Student: The target is Spore-associated protein A: MTAGLLFVSASAAGAVGYGLCGSGHQLVDSAPIGSLGTAYLTWNAKAGTNCVVVVRKEPGAAVSMNAMIGRDDGVQDVDSGYYTSYAGPVFVNGRGSCIDWGGVIQNQEVNRWNSHCG

The starting nanobody, numbered sequentially, is: QVQLVETGGGLVQPGGSLRLSCTASGFTISDNTLYWVRQAPGKGLEWLSGIFGGGRFKSYARSVKGRFTISRDNAKNTLYLQMNSLQPDDTAVYFCVKLVSDDSGEPGKDYWGQGTQVTVSS

The predicted pose of the binder on its target:
């Protein structure tokens, strides 16, 4: 059999969807949204930005979805609409701040407050 | 029992404004995620705006951002949608929707108002 190395691409980040936050963003937390999907929180140390993507477990017909991120001072970014697979990415400059974040898929919501300070 | 009642629809000229109200009973709006959606003739549902995360976050569809403003008055248990710069393609029935927070994930469990008609004549 061939001795060649088959490199599986780094598609795992793309497969879970938080690769949509862009290169330089590393996963730092996730939160399940009931049984319907996951909110992912990422951080880019060079840019000083946090990013959230909300990804459905099962893509399909468009349903109501939200991705949301905010700072203690009231700055926020939200992506809301009817989507087939994901909401976001949404961003805030999170350097030196605590982050409120979360997501909604249909009738399931998750929120995390005052997290990931610094 | 949960009820949502929309008021404030009507006929306006292009460029006009309306404020829709959604009065809630049977639950406290301050602890709940609420949406505005609309359905234009012959079209599917279009999500417009929401207030969620216990009121921490507000959001708008691209089609209405800058023209529509969601707000609430917790003392009156009422959600509002201020609609400015209305155009004929804003003609629709507008609904207030309460998200049901349970693990079932069943689509038909959200509570809906009866809707209020908005007509923008060109």
């Amino acid at each position: 059999m061939t001795a060649g190395l088959l490199f599986v691409s780094a598609s795992a980040a793309g497969a879970v969807g938080y690769g949509l936050c862009g290169s330089g963003h590393q996963l730092v937390d996730s939160a399940p949204i009931g049984s319907l999907g996951t909110a992912y929180l990422t951080w880019n140390a060079k840019a000083g930005t946090n990013c959230v993507v909300v990804v459905r477990k099962e893509p399909g017909a468009a349903v109501s979805m939200n991705a949301m991120i905010g700072r203690d001072d009231g700055v926020q970014d939200v992506d809301s609409g009817y989507y087939t697979s994901y909401a976001g990415p949404v961003f805030v400059n999170g350097r030196g701040s605590c982050i409120d974040w979360g997501g909604v898929i249909q009738n399931q919501e998750v929120n995390r407050w005052n997290s990931h300070c610094g | 029992q949960v009820q949502l009642v929309e008021t404030g629809g009507g006929l306006v000229q292009p460029g006009g404004s309306l404020r829709l109200s959604c009065t809630a009973s049977g639950f406290t709006i301050s602890d709940n995620t609420l949406y505005w959606v609309r359905q234009a003739p012959g079209k599917g549902l279009e999500w417009l705006s929401g207030i969620f995360g216990g009121g921490r976050f507000k959001s708008y569809a691209r089609s209405v951002k800058g023209r529509f403003t969601i707000s609430r008055d917790n003392a009156k248990n009422t959600l509002y949608l201020q609609m400015n710069s209305l155009q004929p393609d804003d003609t629709a029935v507008y609904f207030c929707v309460k998200l049901v927070s349970d693990d079932s994930g069943e689509p038909g469990k959200d509570y809906w108002g009866q809707g209020t008609q908005v007509t923008v004549s060109s």

Tutor: All structures and binding effects discussed here are predicted; none are measured.

Student: In the first round, what is the net effect of p.Phe52Gln + p.Phe57Val + p.Asp110Thr?

Tutor: A net loss in predicted binding, so the starting design remains the reference, our best so far. Its CDR2 residues Phe52 and Phe57 both lie against target Met68 and Val78, while CDR3 Asp110 grazes target Asn107. The variant has no reliable pose, but removing both rings plausibly costs hydrophobic packing.

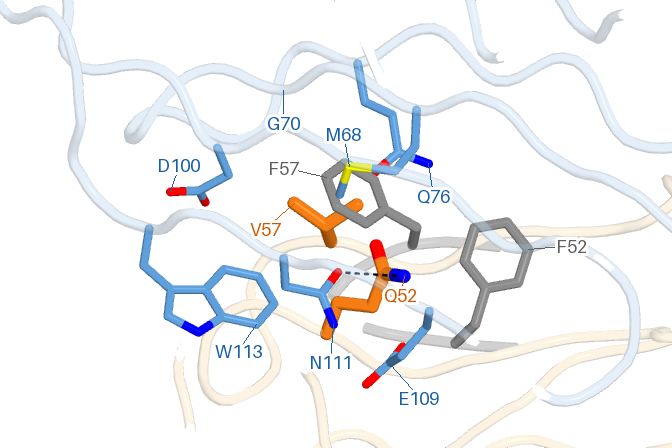
Substitutions p.Phe57Val + p.Phe52Gln are shown with old side chains gray, new ones orange, and target residues, including Met68 and Gln76, blue. Dashes in these pictures mark polar contacts in a single prediction; a bond that most other predictions lack is treated as absent in the text.

Student: In which direction does p.Asp31Ser + p.Asn32Ser + p.Phe52Ile push binding?

Tutor: Upward, in the prediction, and this becomes the reference. Binder Ile52 keeps the contacts with target Asn66 and Met68 but gives up Val78. The pose shifts, and the binder's Gly105 backbone gains a hydrogen bond to target Gln108. CDR1 positions 31 and 32 make no lasting contact before or after, though the credit cannot be assigned to any one substitution.

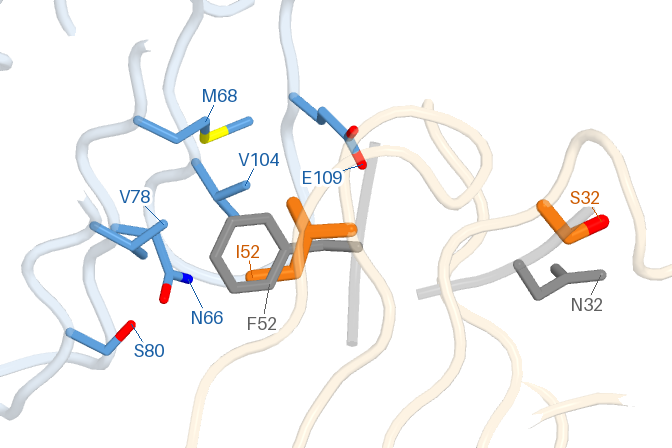
Substitutions p.Phe52Ile + p.Asn32Ser appear with target Asn66, Met68 and Val78.

Student: Would p.Tyr35Leu + p.Ile52Arg + p.Ser59Ile disrupt binding?

Tutor: Yes, predicted binding is severely disrupted. No trustworthy pose emerges. In CDR2, isoleucine lacks the hydroxyl with which Ser59 bonds to target Ser80, and Arg52 would bring a charge beside the target's nonpolar Met68; either could hurt.

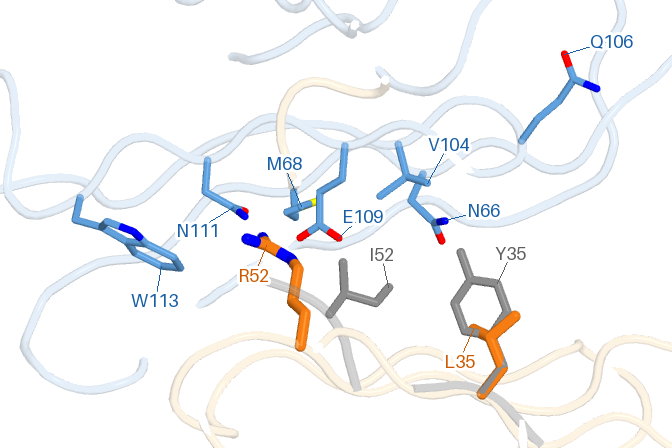
Substitutions p.Ile52Arg + p.Tyr35Leu are laid onto the earlier pose, with target Asn66, Met68 and Val104.

Student: Does p.Val100Arg + p.Ser101Ala + p.Lys109Pro + p.Asp110Asn compromise binding?

Tutor: No, it's a large predicted improvement, and all four CDR3 substitutions enter the reference. Where Ser101 only brushed the target, Ala101 forms a backbone-to-backbone hydrogen bond with target Asn107 and rests against Glu109. Binder Asn110 packs against target Asn107 and bonds to the Gln106 backbone, perhaps because its amide can donate a hydrogen bond, which aspartate cannot. Binder Arg100 scarcely reaches the target and Pro109 makes no stable contact, but both might shape the loop.

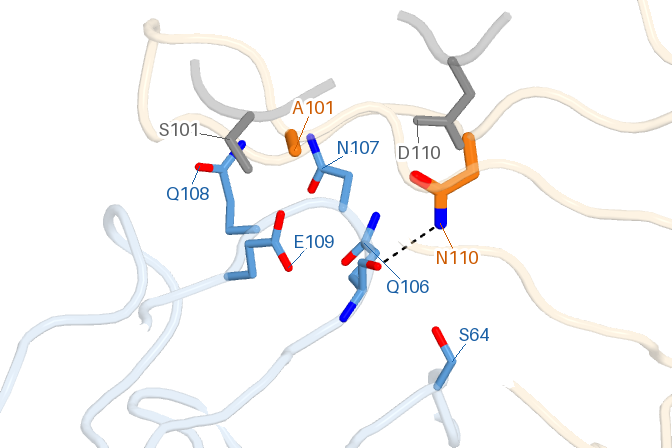
Substitutions p.Ser101Ala + p.Asp110Asn appear with target Gln106, Asn107 and Glu109.

Student: What is the net effect of p.Phe57Leu + p.Ala101Gly + p.Asp102Phe?

Tutor: A large loss in modelled binding. Binder Phe57 spans target Met68, Ile69, Gly70, Gln76, Val78 and Asp100, whereas leucine reaches only Met68 and Gln76. A flat ring seems to cover these strands better. In CDR3, Gly101 keeps the backbone bond but loses the packing against target Glu109, and Phe102 trades a hydrogen bond to target Gln108 for packing.

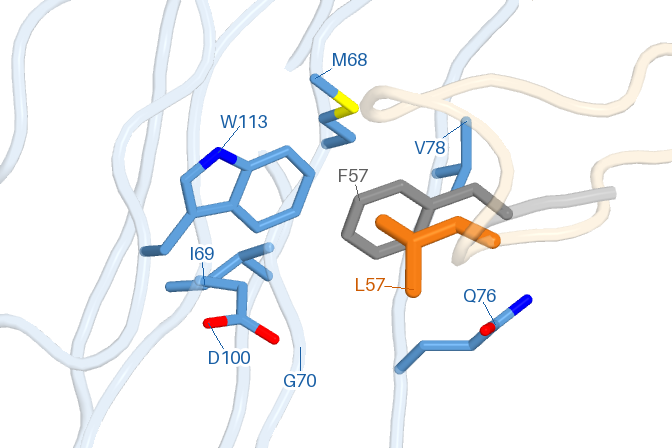
Substitution p.Phe57Leu appears with target Met68, Ile69, Gln76 and Val78.

Student: Which way does p.Ser59Arg + p.Leu99Tyr + p.Asp102Pro + p.Ser104Leu push binding?

Tutor: Sharply downward, by prediction. Without a dependable pose, the reasons are guesses. Arginine may be too long for binder Ser59's place by target Val78 and Ser80. In CDR3, tyrosine may upset Leu99's fit against target Val104, and proline may distort the loop.

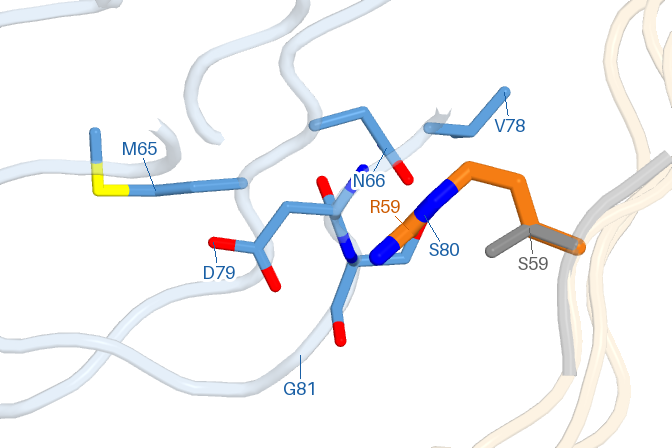
Substitution p.Ser59Arg is laid onto the earlier pose, with target Val78 and Ser80.

Student: Would p.Thr28Ser + p.Ser31Asp + p.Arg100Gly + p.Ala101Leu disrupt binding?

Tutor: Yes, computed binding falls steeply. Unlike alanine, binder Leu101 merely skims target Asn107, although the neighbouring Gly100 backbone now bonds to it. Framework Leu45 and Trp47 lose contact with target Tyr82 and Gly81, respectively, suggesting that the whole nanobody settles differently. Neither CDR1 position engages the target.

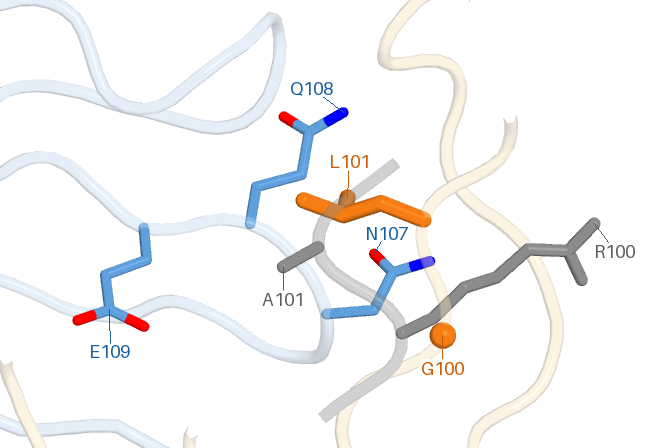
Substitutions p.Ala101Leu + p.Arg100Gly appear with target Asn107, Gln108 and Glu109.

Student: Does p.Tyr35Gln + p.Gly53Phe + p.Gly105Gln compromise binding relative to the reference?

Tutor: Yes, heavily, according to the prediction. CDR2 Phe53 gains packing around target Met68 and Trp113. However, CDR1 Gln35 bonds to target Ser64 instead of Asn66, and CDR3 Gln105 loses glycine's backbone bonds to target Ser35. The added packing apparently cannot repay the losses.

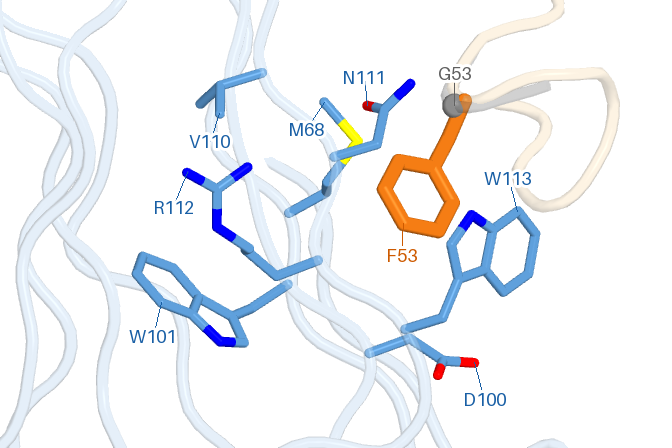
Substitution p.Gly53Phe appears with target Met68, Trp101, Asn111 and Trp113.

Student: What is the net effect of p.Thr33Asn + p.Tyr35Asn + p.Phe57Val?

Tutor: A large predicted loss. The variant cannot be placed with confidence. In the reference, CDR1 Thr33 and Tyr35 hydrogen-bond to target Glu109 and Asn66, respectively. Asparagine is polar too, but may lack the required geometry, while valine probably covers less surface than binder Phe57.

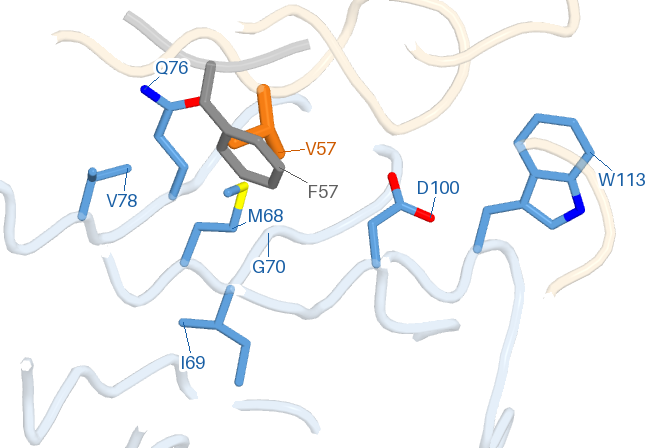
Substitution p.Phe57Val appears with target Met68, Gly70, Gln76 and Val78.

Student: In which direction does p.Thr33Tyr + p.Ala101Leu + p.Glu106His + p.Asn110Leu move binding?

Tutor: Far downward, as modelled. The pose is uncertain, but the reference uses CDR3 Ala101, Glu106 and Asn110 to hydrogen-bond along target Gln106 to Gln108. Leucine might crowd position 101, and at 110 it cannot replace an amide's bonding.

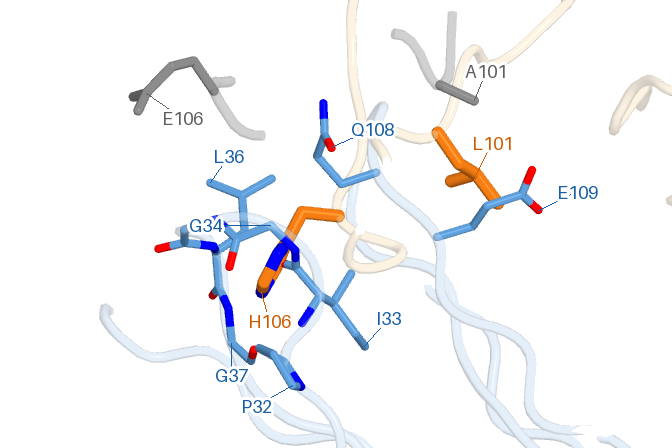
Substitutions p.Glu106His + p.Ala101Leu are laid onto the earlier pose, with target Ser35, Gln108 and Glu109.

Student: Would p.Ala101Ser + p.Pro107Ala + p.Asn110Asp disrupt binding?

Tutor: Yes, a major disruption is predicted. Binder positions 101 and 110 revert to their starting residues, and both lose their hydrogen bonds to the target backbone. That supports their importance in round four without proving it, since replacing binder Pro107 also removes its nonpolar contact with target Leu36.

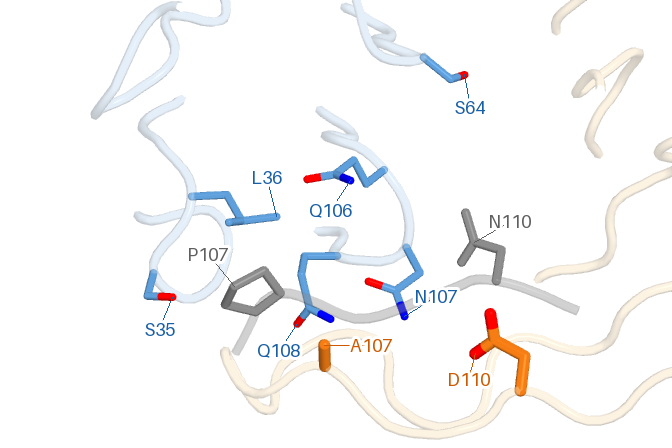
Substitutions p.Pro107Ala + p.Asn110Asp appear with target Leu36, Gln106 and Asn107.

Student: Does p.Ile52Phe + p.Phe57Tyr + p.Gly108Ser + p.Asn110Ala compromise binding?

Tutor: Yes, expected binding is much weaker. There is no convincing pose to inspect. Binder Ala110 lacks the amide for bonding to target Gln106, Ser108 may bend a glycine backbone that bonds to the same target loop, and Tyr57's hydroxyl may not fit against the target's strands.

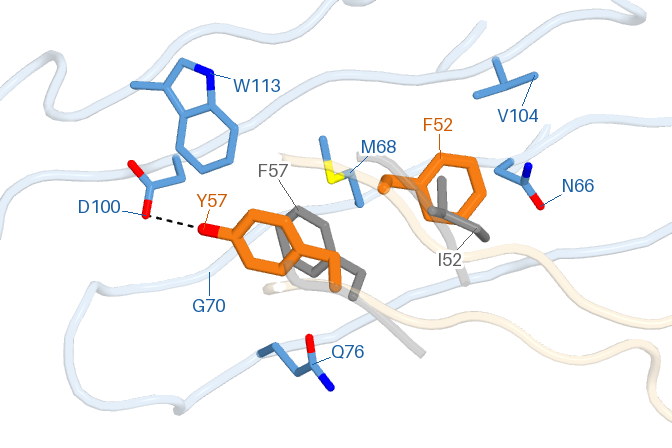
Substitutions p.Phe57Tyr + p.Ile52Phe appear with target Asn66, Met68 and Gln76.

Student: What net effect comes from p.Gly53Asp + p.Ser59Asp + p.Asp102Ser?

Tutor: A steep loss in computed binding. The pose is unresolved, but CDR2 Asp53 could be repelled by target Glu109, and Asp59 would put a charge against the target's hydrophobic Val78. Binder Ser102 might also miss the bond to target Gln108.

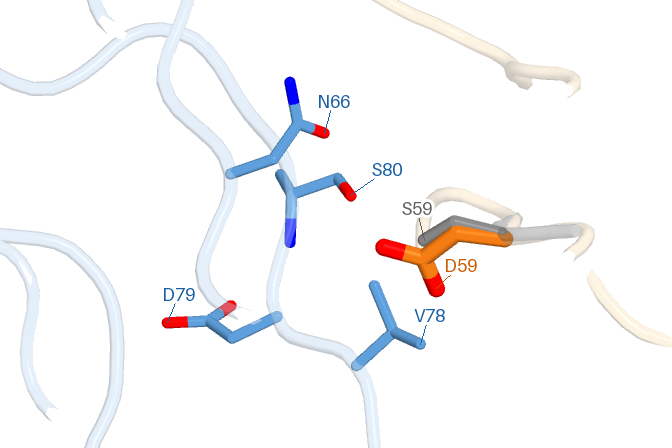
Substitution p.Ser59Asp is laid onto the earlier pose, with target Val78, Asp79 and Ser80.

Student: Where does p.Gly53Tyr + p.Phe57Tyr + p.Gly105Gln + p.Glu106Asn push binding?

Tutor: Strongly downward, the prediction says. It offers no secure pose. Binder Gly105 and Glu106 ordinarily grip the target through their backbones, so replacing them may alter CDR3's shape, while the two tyrosines may crowd CDR2 near target Met68.

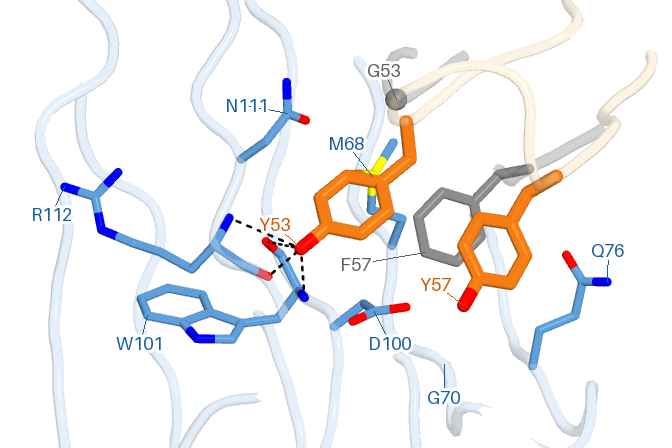
Substitutions p.Phe57Tyr + p.Gly53Tyr appear with target Met68, Gln76 and Asp100.

Student: Would p.Gly53Trp + p.Arg56Tyr + p.Glu106Thr disrupt binding?

Tutor: Yes, modelled binding suffers greatly. Binder Trp53 packs broadly and bonds to target Glu109, while Tyr56 replaces arginine's salt bridge to target Asp100 with a hydrogen bond. CDR3 meanwhile loses bonds from positions 102, 105 and 106. As in round eight, a bulkier CDR2 accompanies a less engaged CDR3.

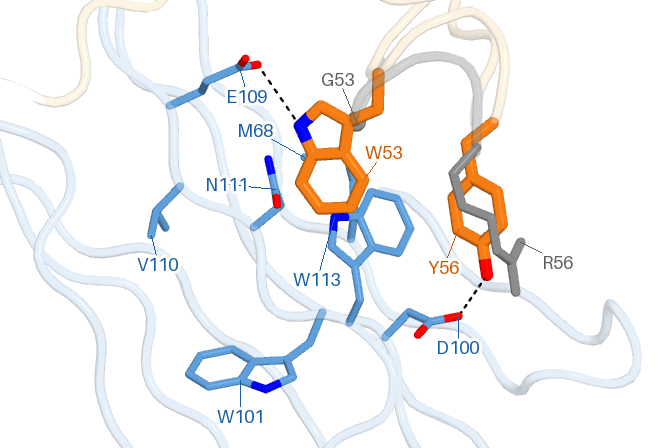
Substitutions p.Gly53Trp + p.Arg56Tyr appear with target Asp100, Glu109 and Trp113.

Student: Does p.Arg56Val + p.Ser59Thr + p.Gly108Arg compromise binding?

Tutor: Yes, by a wide predicted margin. CDR2 Val56 still touches target Trp113 but cannot pair with the negative charge of Asp100. Binder Thr59 and Arg108 preserve their predecessors' contacts, yet Ala101 and Gly105 lose their backbone-to-backbone bonds, so the missing salt bridge may be only part of the cause.

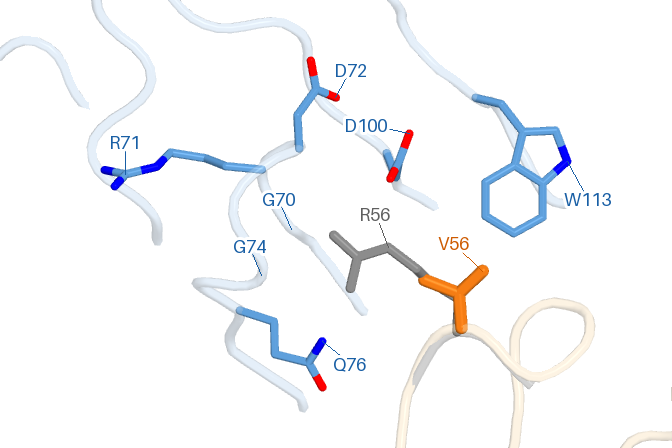
Substitution p.Arg56Val appears with target Asp72, Asp100 and Trp113.

Student: What is the net effect of p.Ile52Leu + p.Gly53Phe + p.Asn110Glu?

Tutor: A large drop in predicted binding. Binder Leu52 keeps isoleucine's partners and Phe53 adds packing, but Glu110 loses the bond to target Gln106, and binder Ala101 lets go of target Asn107 and Glu109. Like aspartate, glutamate lacks the donor that position 110 seems to need.

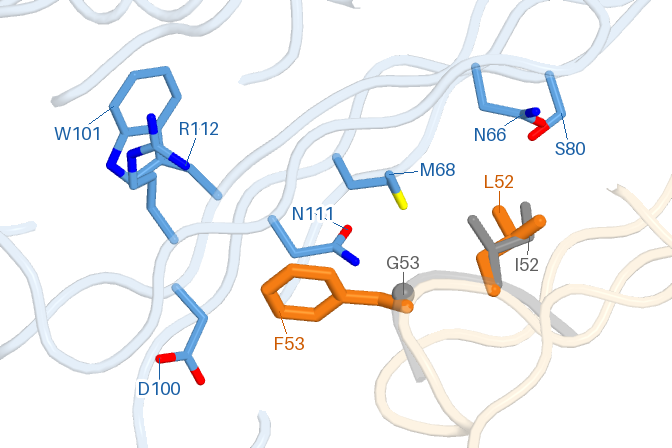
Substitutions p.Gly53Phe + p.Ile52Leu appear with target Asn66, Met68 and Asn111.

Student: In which direction does p.Thr33Val + p.Arg56Trp + p.Ala101His + p.Ser104Leu push binding?

Tutor: A long way downward, as computed. No pose is credible, so chemistry is our only guide: binder Val33 lacks a hydroxyl for target Glu109, Trp56 lacks a charge for target Asp100, and His101 may be too large for alanine's niche.

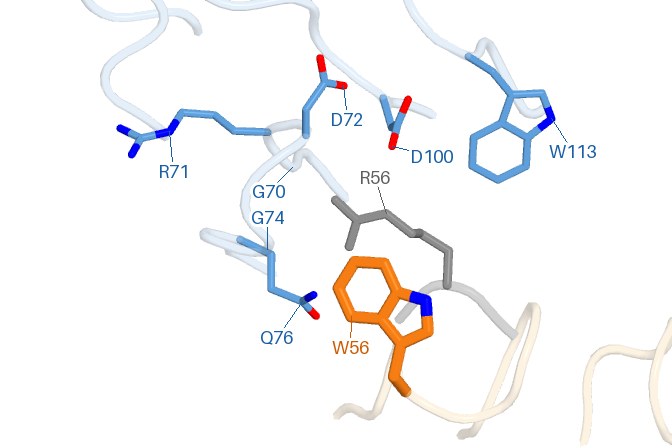
Substitution p.Arg56Trp is laid onto the earlier pose, with target Asp100 and Trp113.

Student: Would p.Arg100Leu + p.Ala101Tyr + p.Pro107Asn disrupt binding?

Tutor: Yes, predicted binding is far poorer. In CDR3, Tyr101 loses the backbone bond to target Asn107, and proline's contact with target Leu36 disappears. Framework Leu45 also leaves target Tyr82. Despite new backbone bonds elsewhere, bulk at binder position 101 again seems poorly tolerated.

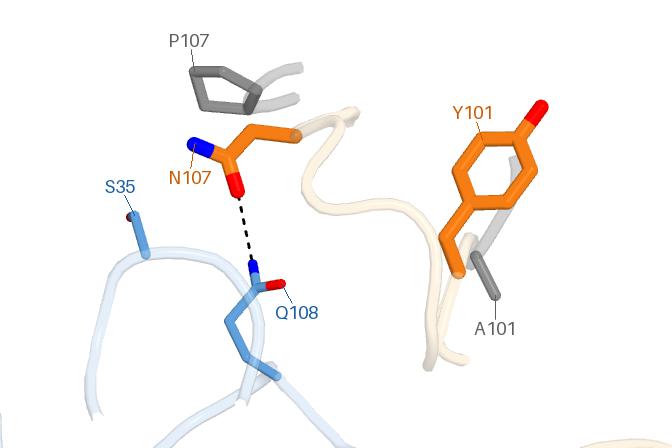
Substitutions p.Ala101Tyr + p.Pro107Asn appear with target Ser35 and Gln108, the old binder laid onto the new pose.

Student: Which design is best overall?

Tutor: The reference from round four, carrying p.Asp31Ser + p.Asn32Ser + p.Phe52Ile + p.Val100Arg + p.Ser101Ala + p.Lys109Pro + p.Asp110Asn. It is predicted to bind far better than the start, with moderate confidence in its interface.

Its sequence is: QVQLVETGGGLVQPGGSLRLSCTASGFTISSSTLYWVRQAPGKGLEWLSGIIGGGRFKSYARSVKGRFTISRDNAKNTLYLQMNSLQPDDTAVYFCVKLRADDSGEPGPNYWGQGTQVTVSS

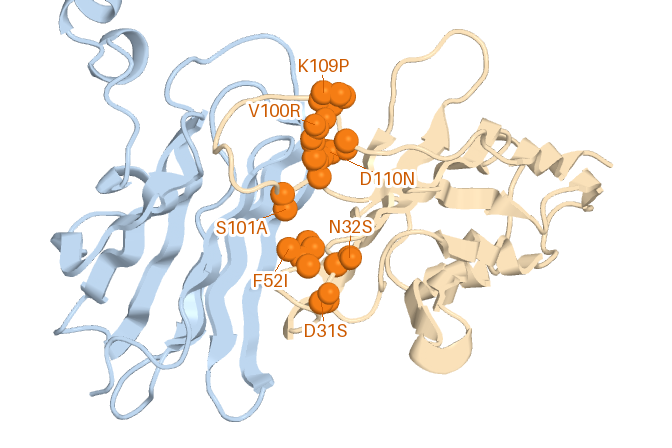
The whole final complex shows the target pale blue, the binder pale orange, and side chains differing from the start as orange spheres.

Student: What does this target want from a binder?

Tutor: Substitutions always come in groups here, so individual preferences are inferred. Against the target's strands, the predictions favor hydrophobic binder residues: Ile52 and Phe57 over target Met68, and framework Val37, Leu45 and Trp47 around target Tyr82. They also favor keeping the hydroxyls of binder Thr33, Tyr35 and Ser59 for target Glu109, Asn66 and Ser80, respectively, and a positive Arg56 for target Asp100.

In CDR3, they favor a close fit along target Gln106 to Glu109, with nonpolar Leu99, small Ala101, polar Asp102, an amide at 110 and backbone bonds from 106 and 108. Binder Gly105 and Pro107 hold target Ser35 and Leu36.

They disfavor bulk at binder positions 53 and 101, smaller aliphatic residues or tyrosine at 57, charge at 59 and acids at 110. Above all, they discourage gaining packing at the expense of CDR3's hydrogen bonds.